Target, an mRNA interferase from Bacillota: MRHEKIYRGEIYLAKLDFVIGIKQGEVRQVLIIQNNIGNYFNDTVIIAVITSHIQKSDLPTHVRLSYGYGLVKDSIVMLEQLRTVDKRRLGIRVDSLNNKDLLKVNRSLLISIGIVPG

Starting nanobody (VHH), numbered sequentially along the chain: QVQLQESGGGLVQAGGSLRLSCAASAAITDSTLAGWYRQAPGKERAAAAAAYGDRIFVAADSVKGRFTISRDNAKNTVYLQMNSLKPEDTAVYYCAAVDFDRDGFQYWGQGTQVTVSS

Co-folded model of the target and the binder:
Amino acid sequence: MRHEKIYRGEIYLAKLDFVIGIKQGEVRQVLIIQNNIGNYFNDTVIIAVITSHIQKSDLPTHVRLSYGYGLVKDSIVMLEQLRTVDKRRLGIRVDSLNNKDLLKVNRSLLISIGIVPG
Amino acid sequence: QVQLQESGGGLVQAGGSLRLSCAASAAITDSTLAGWYRQAPGKERAAAAAAYGDRIFVAADSVKGRFTISRDNAKNTVYLQMNSLKPEDTAVYYCAAVDFDRDGFQYWGQGTQVTVSS
């Protein structure tokens, strides 16, 4: 059995081997940020971690998801928390970001990797 | 190899309830990511609910507050309780599970038809 096609901007539940600050192997919501050519051809994808700990975050590398994408809690995409993961770590696809939120992600990603100033 | 079998679908009047069951041929534990997808005629398969351990993820805004996922690990069974059913809930419902510790494969049931009449 193989995964469905994976597209940039999709939100997945994924089992991560290490998550900053907490447990190995925890299931987390993640955002696919890898380009779609890579998503099609590679065994791996590049993801950003999503957190529900929104009360203490105001970083320019964070994008708040202030309405539902099928998520049970308000959430933040952390563009400073990037990982390359095996596609086998991706479980259930939850939803896809709209274009407005994707544009915010693109800007925050450029800040995170030092292409534009924060 | 894990086989999943859904049951509990059928015809129901709007406003009614159904409980779907998904029996697995192998152990379903607190470390299993399990979920339900649905596919309405002419639409892509979409996640309806998912759970991992004690954490519950509700994937679609259209089902929040009406659908509840649960599990009985002793019976290797995952449930979807569907309340206040609407005609737009008419779909084939698929159980899915991910065995991250074995192979990372997503296993699917054959699907069960749910039809909600007005």

The site combined the target's strand residues L13 and V94, helical R88 and R89, and loop residues including K15, E26, V27 and G91 to R93. The nanobody met it with all three CDRs and with framework Y37 and R45. Every structure and binding effect below was computed, and however plausible, none was measured.

L33->P was predicted to be strongly unfavorable for binding. In CDR1, leucine had rested against target L13, G91 and I92, while the proline design could not be placed reliably. Proline's shorter reach and constrained backbone may both have mattered.

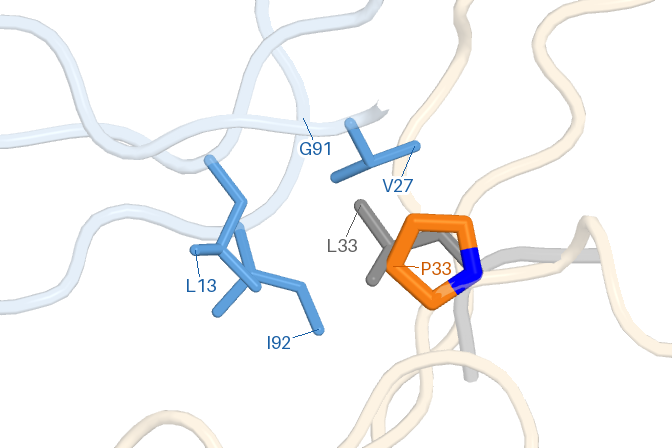
L33->P near target L13, V27, G91 and I92, with the old side chain in gray, the new one in orange and target residues in blue. These views use one predicted model apiece and draw its polar contacts as dashes; the discussion ignores those that don't recur across predictions.

The A59->M variant was expected to bind about as well as the starting design, which remained the current lead. This CDR2 position went from grazing target G70 to forming a backbone hydrogen bond with it, and binder F105 picked up target R88, to no clear benefit.

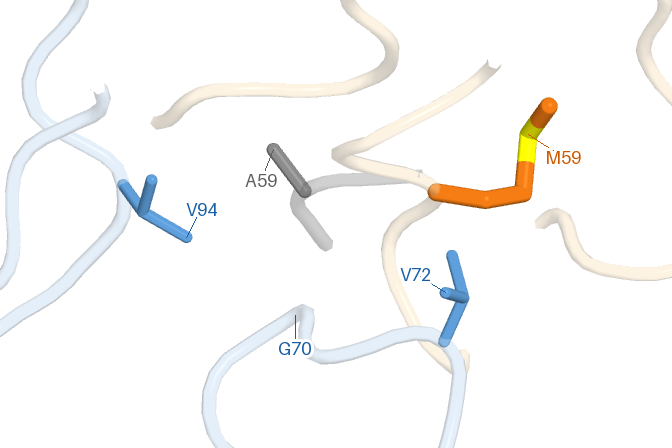
A59->M beside target G70, V72 and V94.

With F57->L, predicted binding improved, and this design became the current lead. The smaller CDR2 side chain kept target L13 and gave up V27, while binder V58 also settled against L13. Leucine may have left its neighbor room to approach.

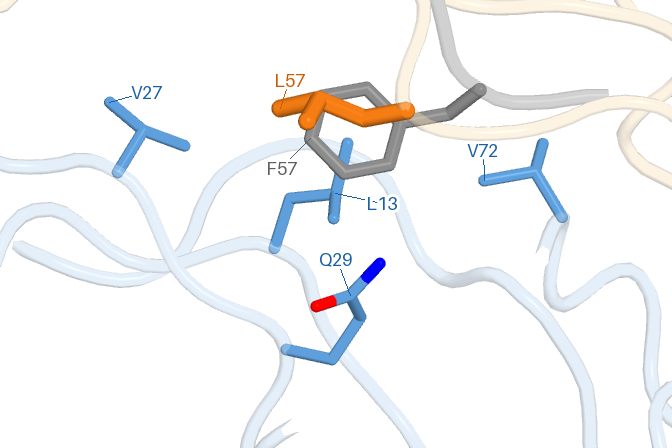
F57->L among target L13, V27, Q29 and V72.

R55->D/L57->I/Q106->I was computed to be very unfavorable, yielding no dependable complex. Binder R55 had paired with target E26, L57 had touched L13, and CDR3's Q106 had contacted M1 and I92. An aspartate facing E26 could have been repelled, but that mutation was not tested alone.

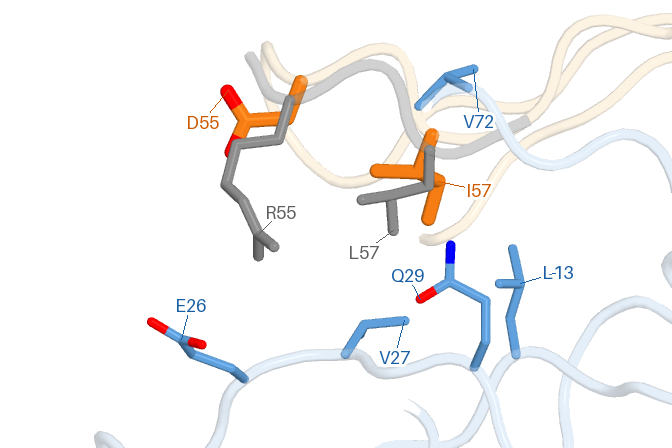
L57->I and R55->D near target L13, E26 and V27.

The Y52->M variant looked likely to bind far less avidly than the current lead. The CDR2 tyrosine had lain against target V27, and with methionine no trustworthy arrangement emerged. A flexible hydrophobic chain apparently could not stand in for it.

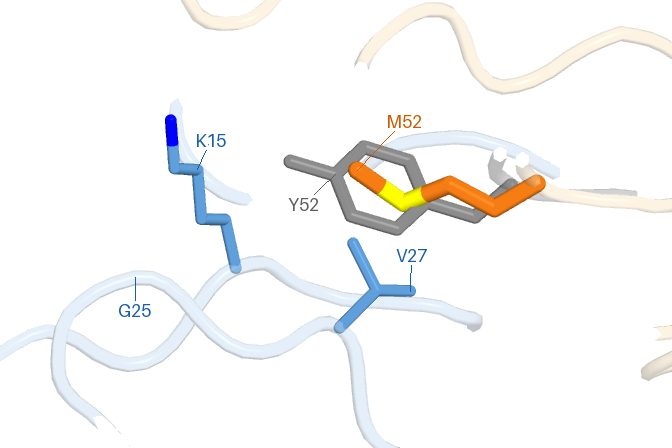
Y52->M beside target K15, G25 and V27.

As for F105->D, modelled binding was essentially unaffected. The CDR3 ring had leaned on target R2, and aspartate found no lasting partner, suggesting that this contact was dispensable. The mutation was not kept.

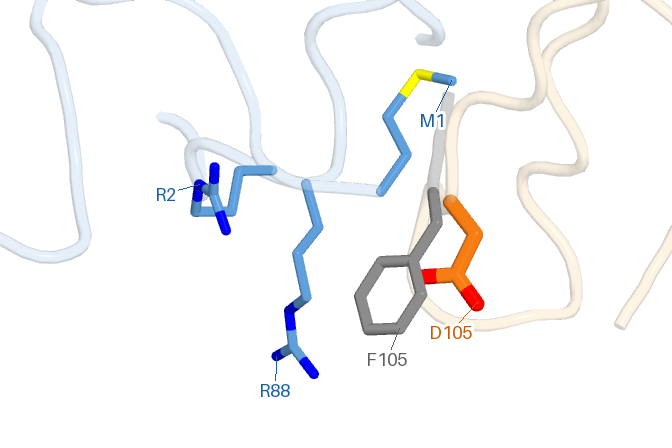
F105->D near target M1, R2 and R88.

Y52->L was unfavorable for predicted binding. Leucine still met target V27, although binder L33 lost touch with G91. Together with the methionine result, this suggested that hydrophobic contact alone was not enough at position 52.

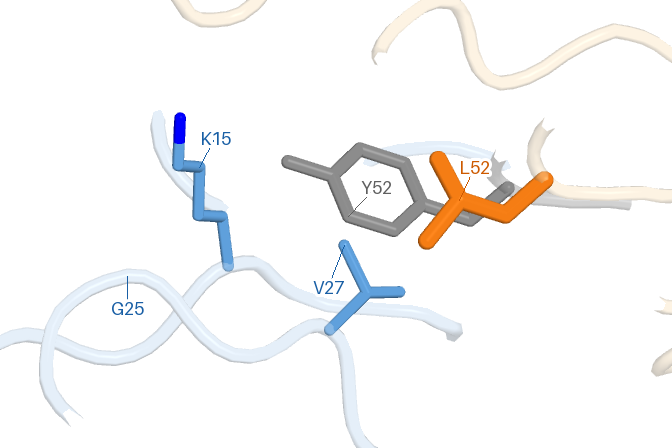
Y52->L facing target K15, G25 and V27.

The L33->R/I56->V/A59->W/D103->Q variant was expected to bind much more weakly, and its placement was uncertain. Binder I56 and D103 had only brushed the target, and A59 had bonded to G70 through its backbone. Putting arginine's charge against target L13 and I92 was a plausible culprit, though so was the bulky tryptophan.

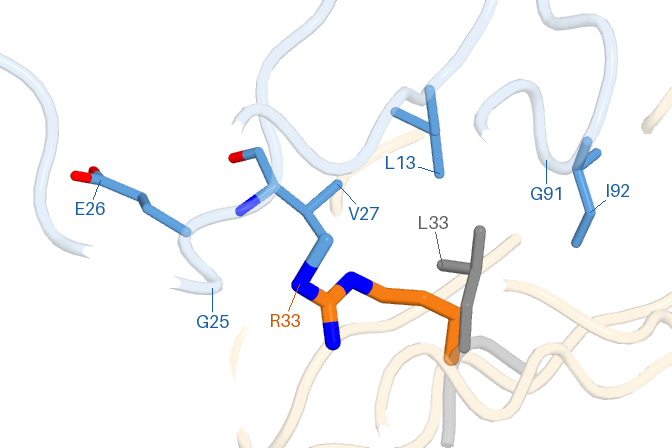
L33->R near target L13, V27, G91 and I92.

With A34->V/Y52->E/I56->T/A59->M, computed binding improved, and all four mutations entered the current lead. Local contacts hardly changed: V34 and T56 skimmed target I92 and V72, E52 lay on V27, and M59 kept the bond to G70.

Elsewhere, binder R55 and F100 gained hydrogen bonds with target V27 and R89, and D103 formed a salt bridge with R88. Binder L33 lost G91, and D101 lost its pairing with K15. The interface seemed to have shifted, with no single mutation identifiable as the cause.

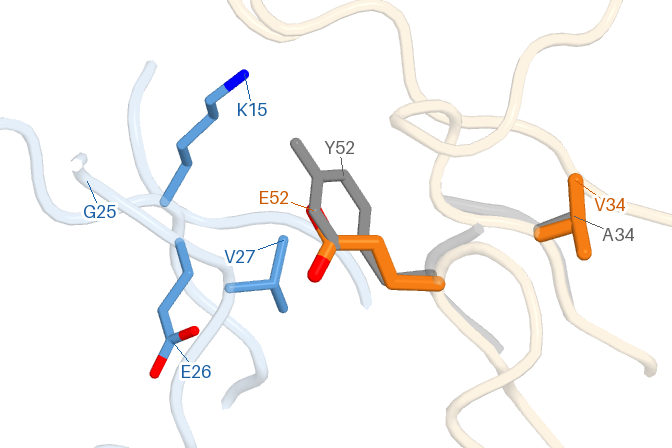
Y52->E and A34->V, with target K15, G25, E26 and V27.

L33->I/L57->M/F100->W was predicted to be unfavorable. Positions 33 and 57 kept their partners, both now including target V27. In CDR3, tryptophan covered more surface, adding target A14, V27 and L90, but the backbone hydrogen bond to R89 disappeared, as did binder R55's bond to V27. Broader packing may not have repaid those losses.

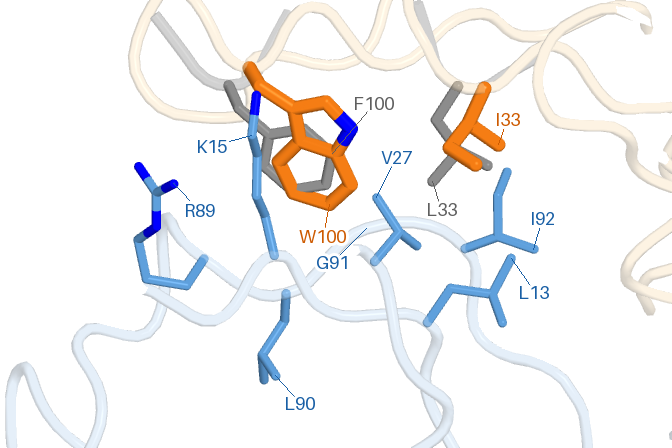
F100->W and L33->I against target L13, K15, V27, R89 and I92.

The L57->F/M59->A/F105->N variant was likely, by prediction, to bind far less avidly than the current lead. F57 held target L13 but not V27, A59 lost the G70 bond, and N105 let go of M1. Binder V58 also left L13 and V94, and D103 left R88. Despite a few new contacts elsewhere, CDR2 appeared to have loosened, consistent with the earlier preference for leucine at 57.

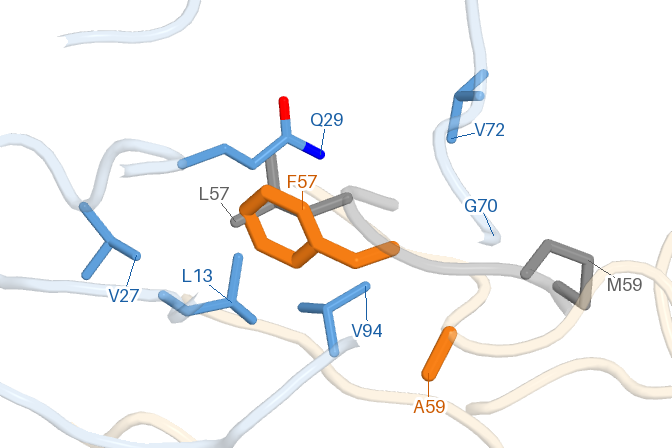
L57->F and M59->A near target L13, V27, G70 and V94.

With L57->T, predicted binding suffered badly. Leucine had bridged target L13 and V27, whereas threonine gave no credible docked structure. A short, polar, beta-branched side chain was probably a poor match for those hydrophobic residues.

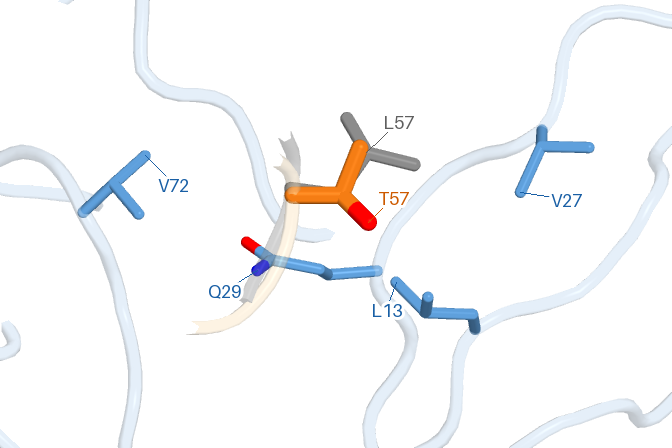
L57->T among target L13, V27, Q29 and V72.

F100->I was computed to be strongly unfavorable. Isoleucine retained target K15 and R89 but lost G91 and the backbone hydrogen bond. Binder R55 and D103 lost their salt bridges too, and new ones from R45 and D101 did not compensate. The flat ring may have helped set how the whole nanobody sat.

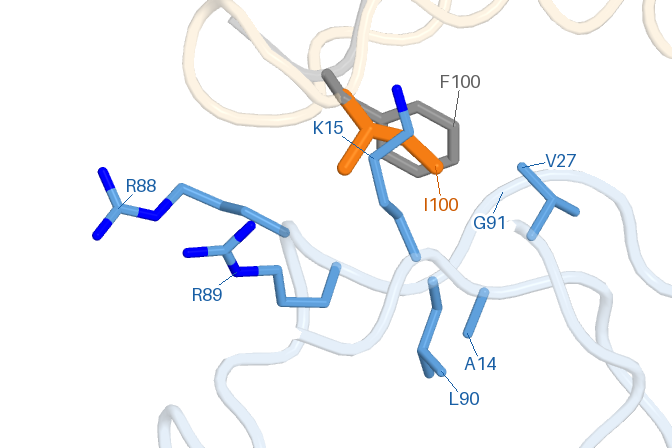
F100->I beside target K15, R89, L90 and G91.

The G104->Y variant was expected to bind about as well as the current lead, and was not kept. Like the glycine, this CDR3 tyrosine only skirted the target around R88, although binder F100 gained L90. There seemed to be room for a ring but little for it to grip.

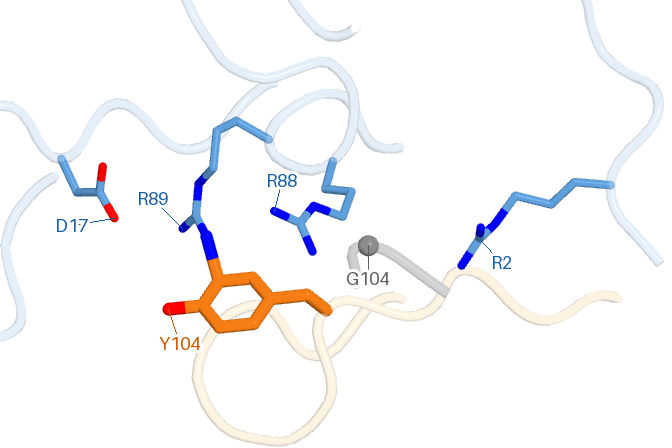
G104->Y near target R2, D17, R88 and R89.

With L33->F/V98->M/F100->L/F105->L, modelled binding suffered severely, and no binding mode was well defined. The mutations enlarged the side chains facing target I92 and G91 and removed the rings on R89 and M1. All stayed hydrophobic, so shape was the likelier problem, though the responsible position was unclear.

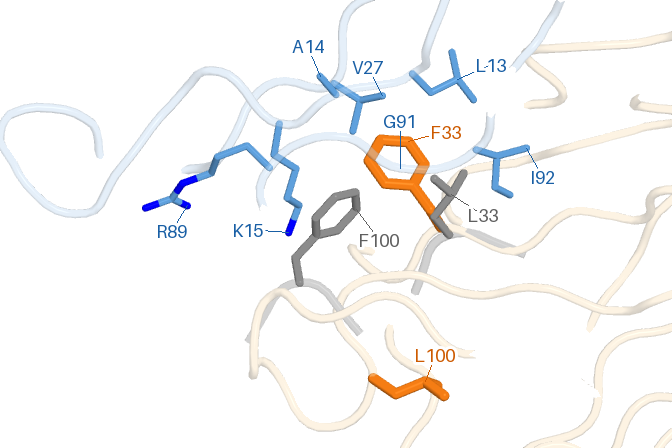
L33->F and F100->L near target L13, K15, R89 and I92.

L57->S/V98->S/G104->Q was highly unfavorable in the predictions, again without a convincing complex. Serines replaced the hydrophobic groups on target L13, V27 and G91, while position 104 had made little contact. Lost packing would fit the earlier threonine result.

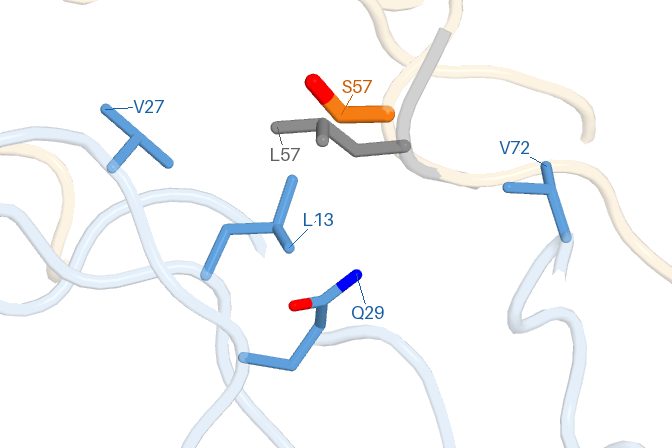
L57->S, overlaid on the earlier design's pose, with target L13, V27, Q29 and V72.

The D103->W/F105->D/Q106->L variant was predicted to bind more avidly and became the current lead. The mutated residues did little to explain this: W103 gave up the salt bridge to target R88, D105 only grazed M1 and R2, and L106 stayed marginal.

Farther away, binder R45 and L57 gained backbone hydrogen bonds with target R93 and V72, and A50 reached I92, while V98 lost G91 and F100 lost its bond to R89. A changed CDR3 may have let the rest sit better.

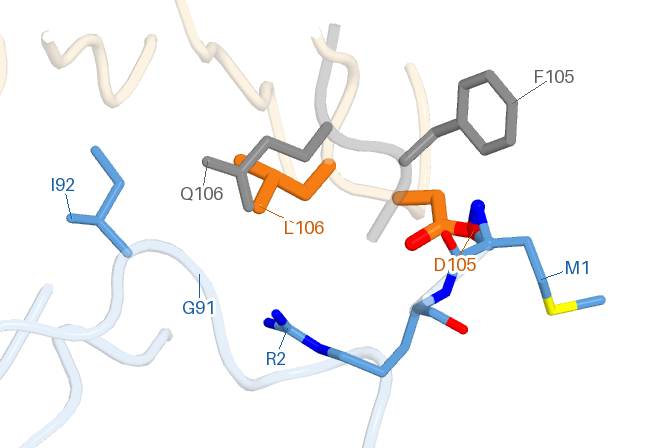
Q106->L and F105->D near target M1, R2, G91 and I92.

With R55->E/M59->A/F100->W/L106->I, predicted binding suffered greatly. E55 paired with target K73, A59 kept the G70 bond, W100 spread onto A14 and G91, and I106 touched H3. Meanwhile, binder L33 lost V27, E52 lost its hydrogen bond to V27, and D101 lost its salt bridge to K15. Those losses may have outweighed the additions.

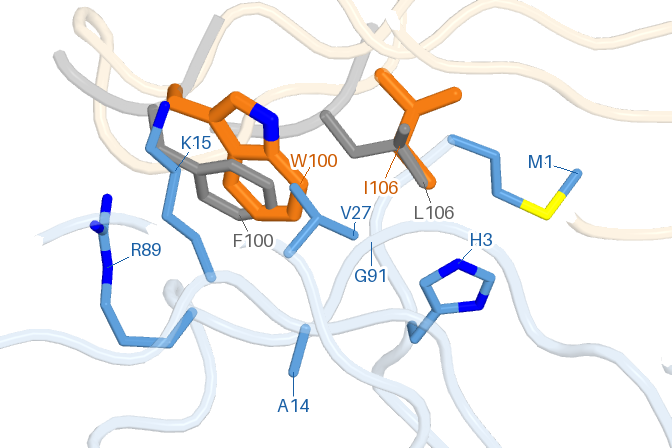
F100->W and L106->I with target M1, H3, K15, V27 and R89.

The best design overall therefore carried A34->V/Y52->E/I56->T/F57->L/A59->M/D103->W/F105->D/Q106->L. It had a confidently modelled interface and was predicted to bind far better than the start.

Its sequence was: QVQLQESGGGLVQAGGSLRLSCAASAAITDSTLVGWYRQAPGKERAAAAAAEGDRTLVMADSVKGRFTISRDNAKNTVYLQMNSLKPEDTAVYYCAAVDFDRWGDLYWGQGTQVTVSS

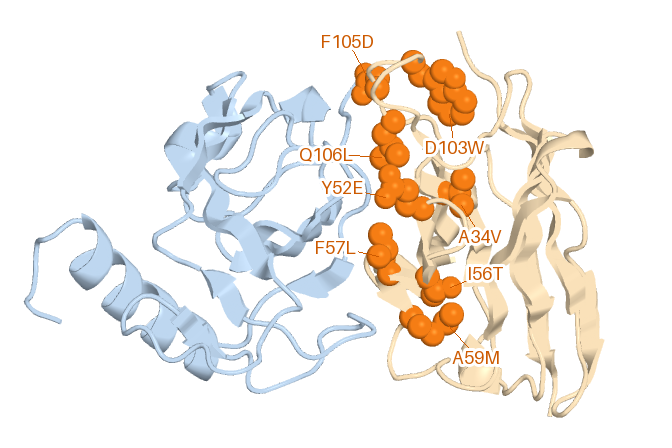
The whole final complex, with the target in pale blue, the binder in pale orange and side chains that differ from the start as orange spheres.

For this target, the predictions favored hydrophobic cover over L13, V27 and I92, supplied by binder leucines at 33 and 57 with help from Y37, A50 and V58. They favored phenylalanine at 100 against target K15 and R89, with D101 beside it pairing with K15. Hydrogen bonds to the target's backbone completed the interface: binder Y37 and R45 to R93, E52 to V27, L57 to V72, and M59 to G70, the last also possible with alanine. Glutamate at 52 was supported only in combination, and positions 103 to 106 were comparatively permissive.

The substitutions to avoid, on these predictions, were proline at 33, methionine or leucine at 52, threonine at 57 and isoleucine at 100. Arginine or phenylalanine at 33, acids at 55, serine at 57 and tryptophan at 100 also appeared only in poorer designs, though always alongside other mutations.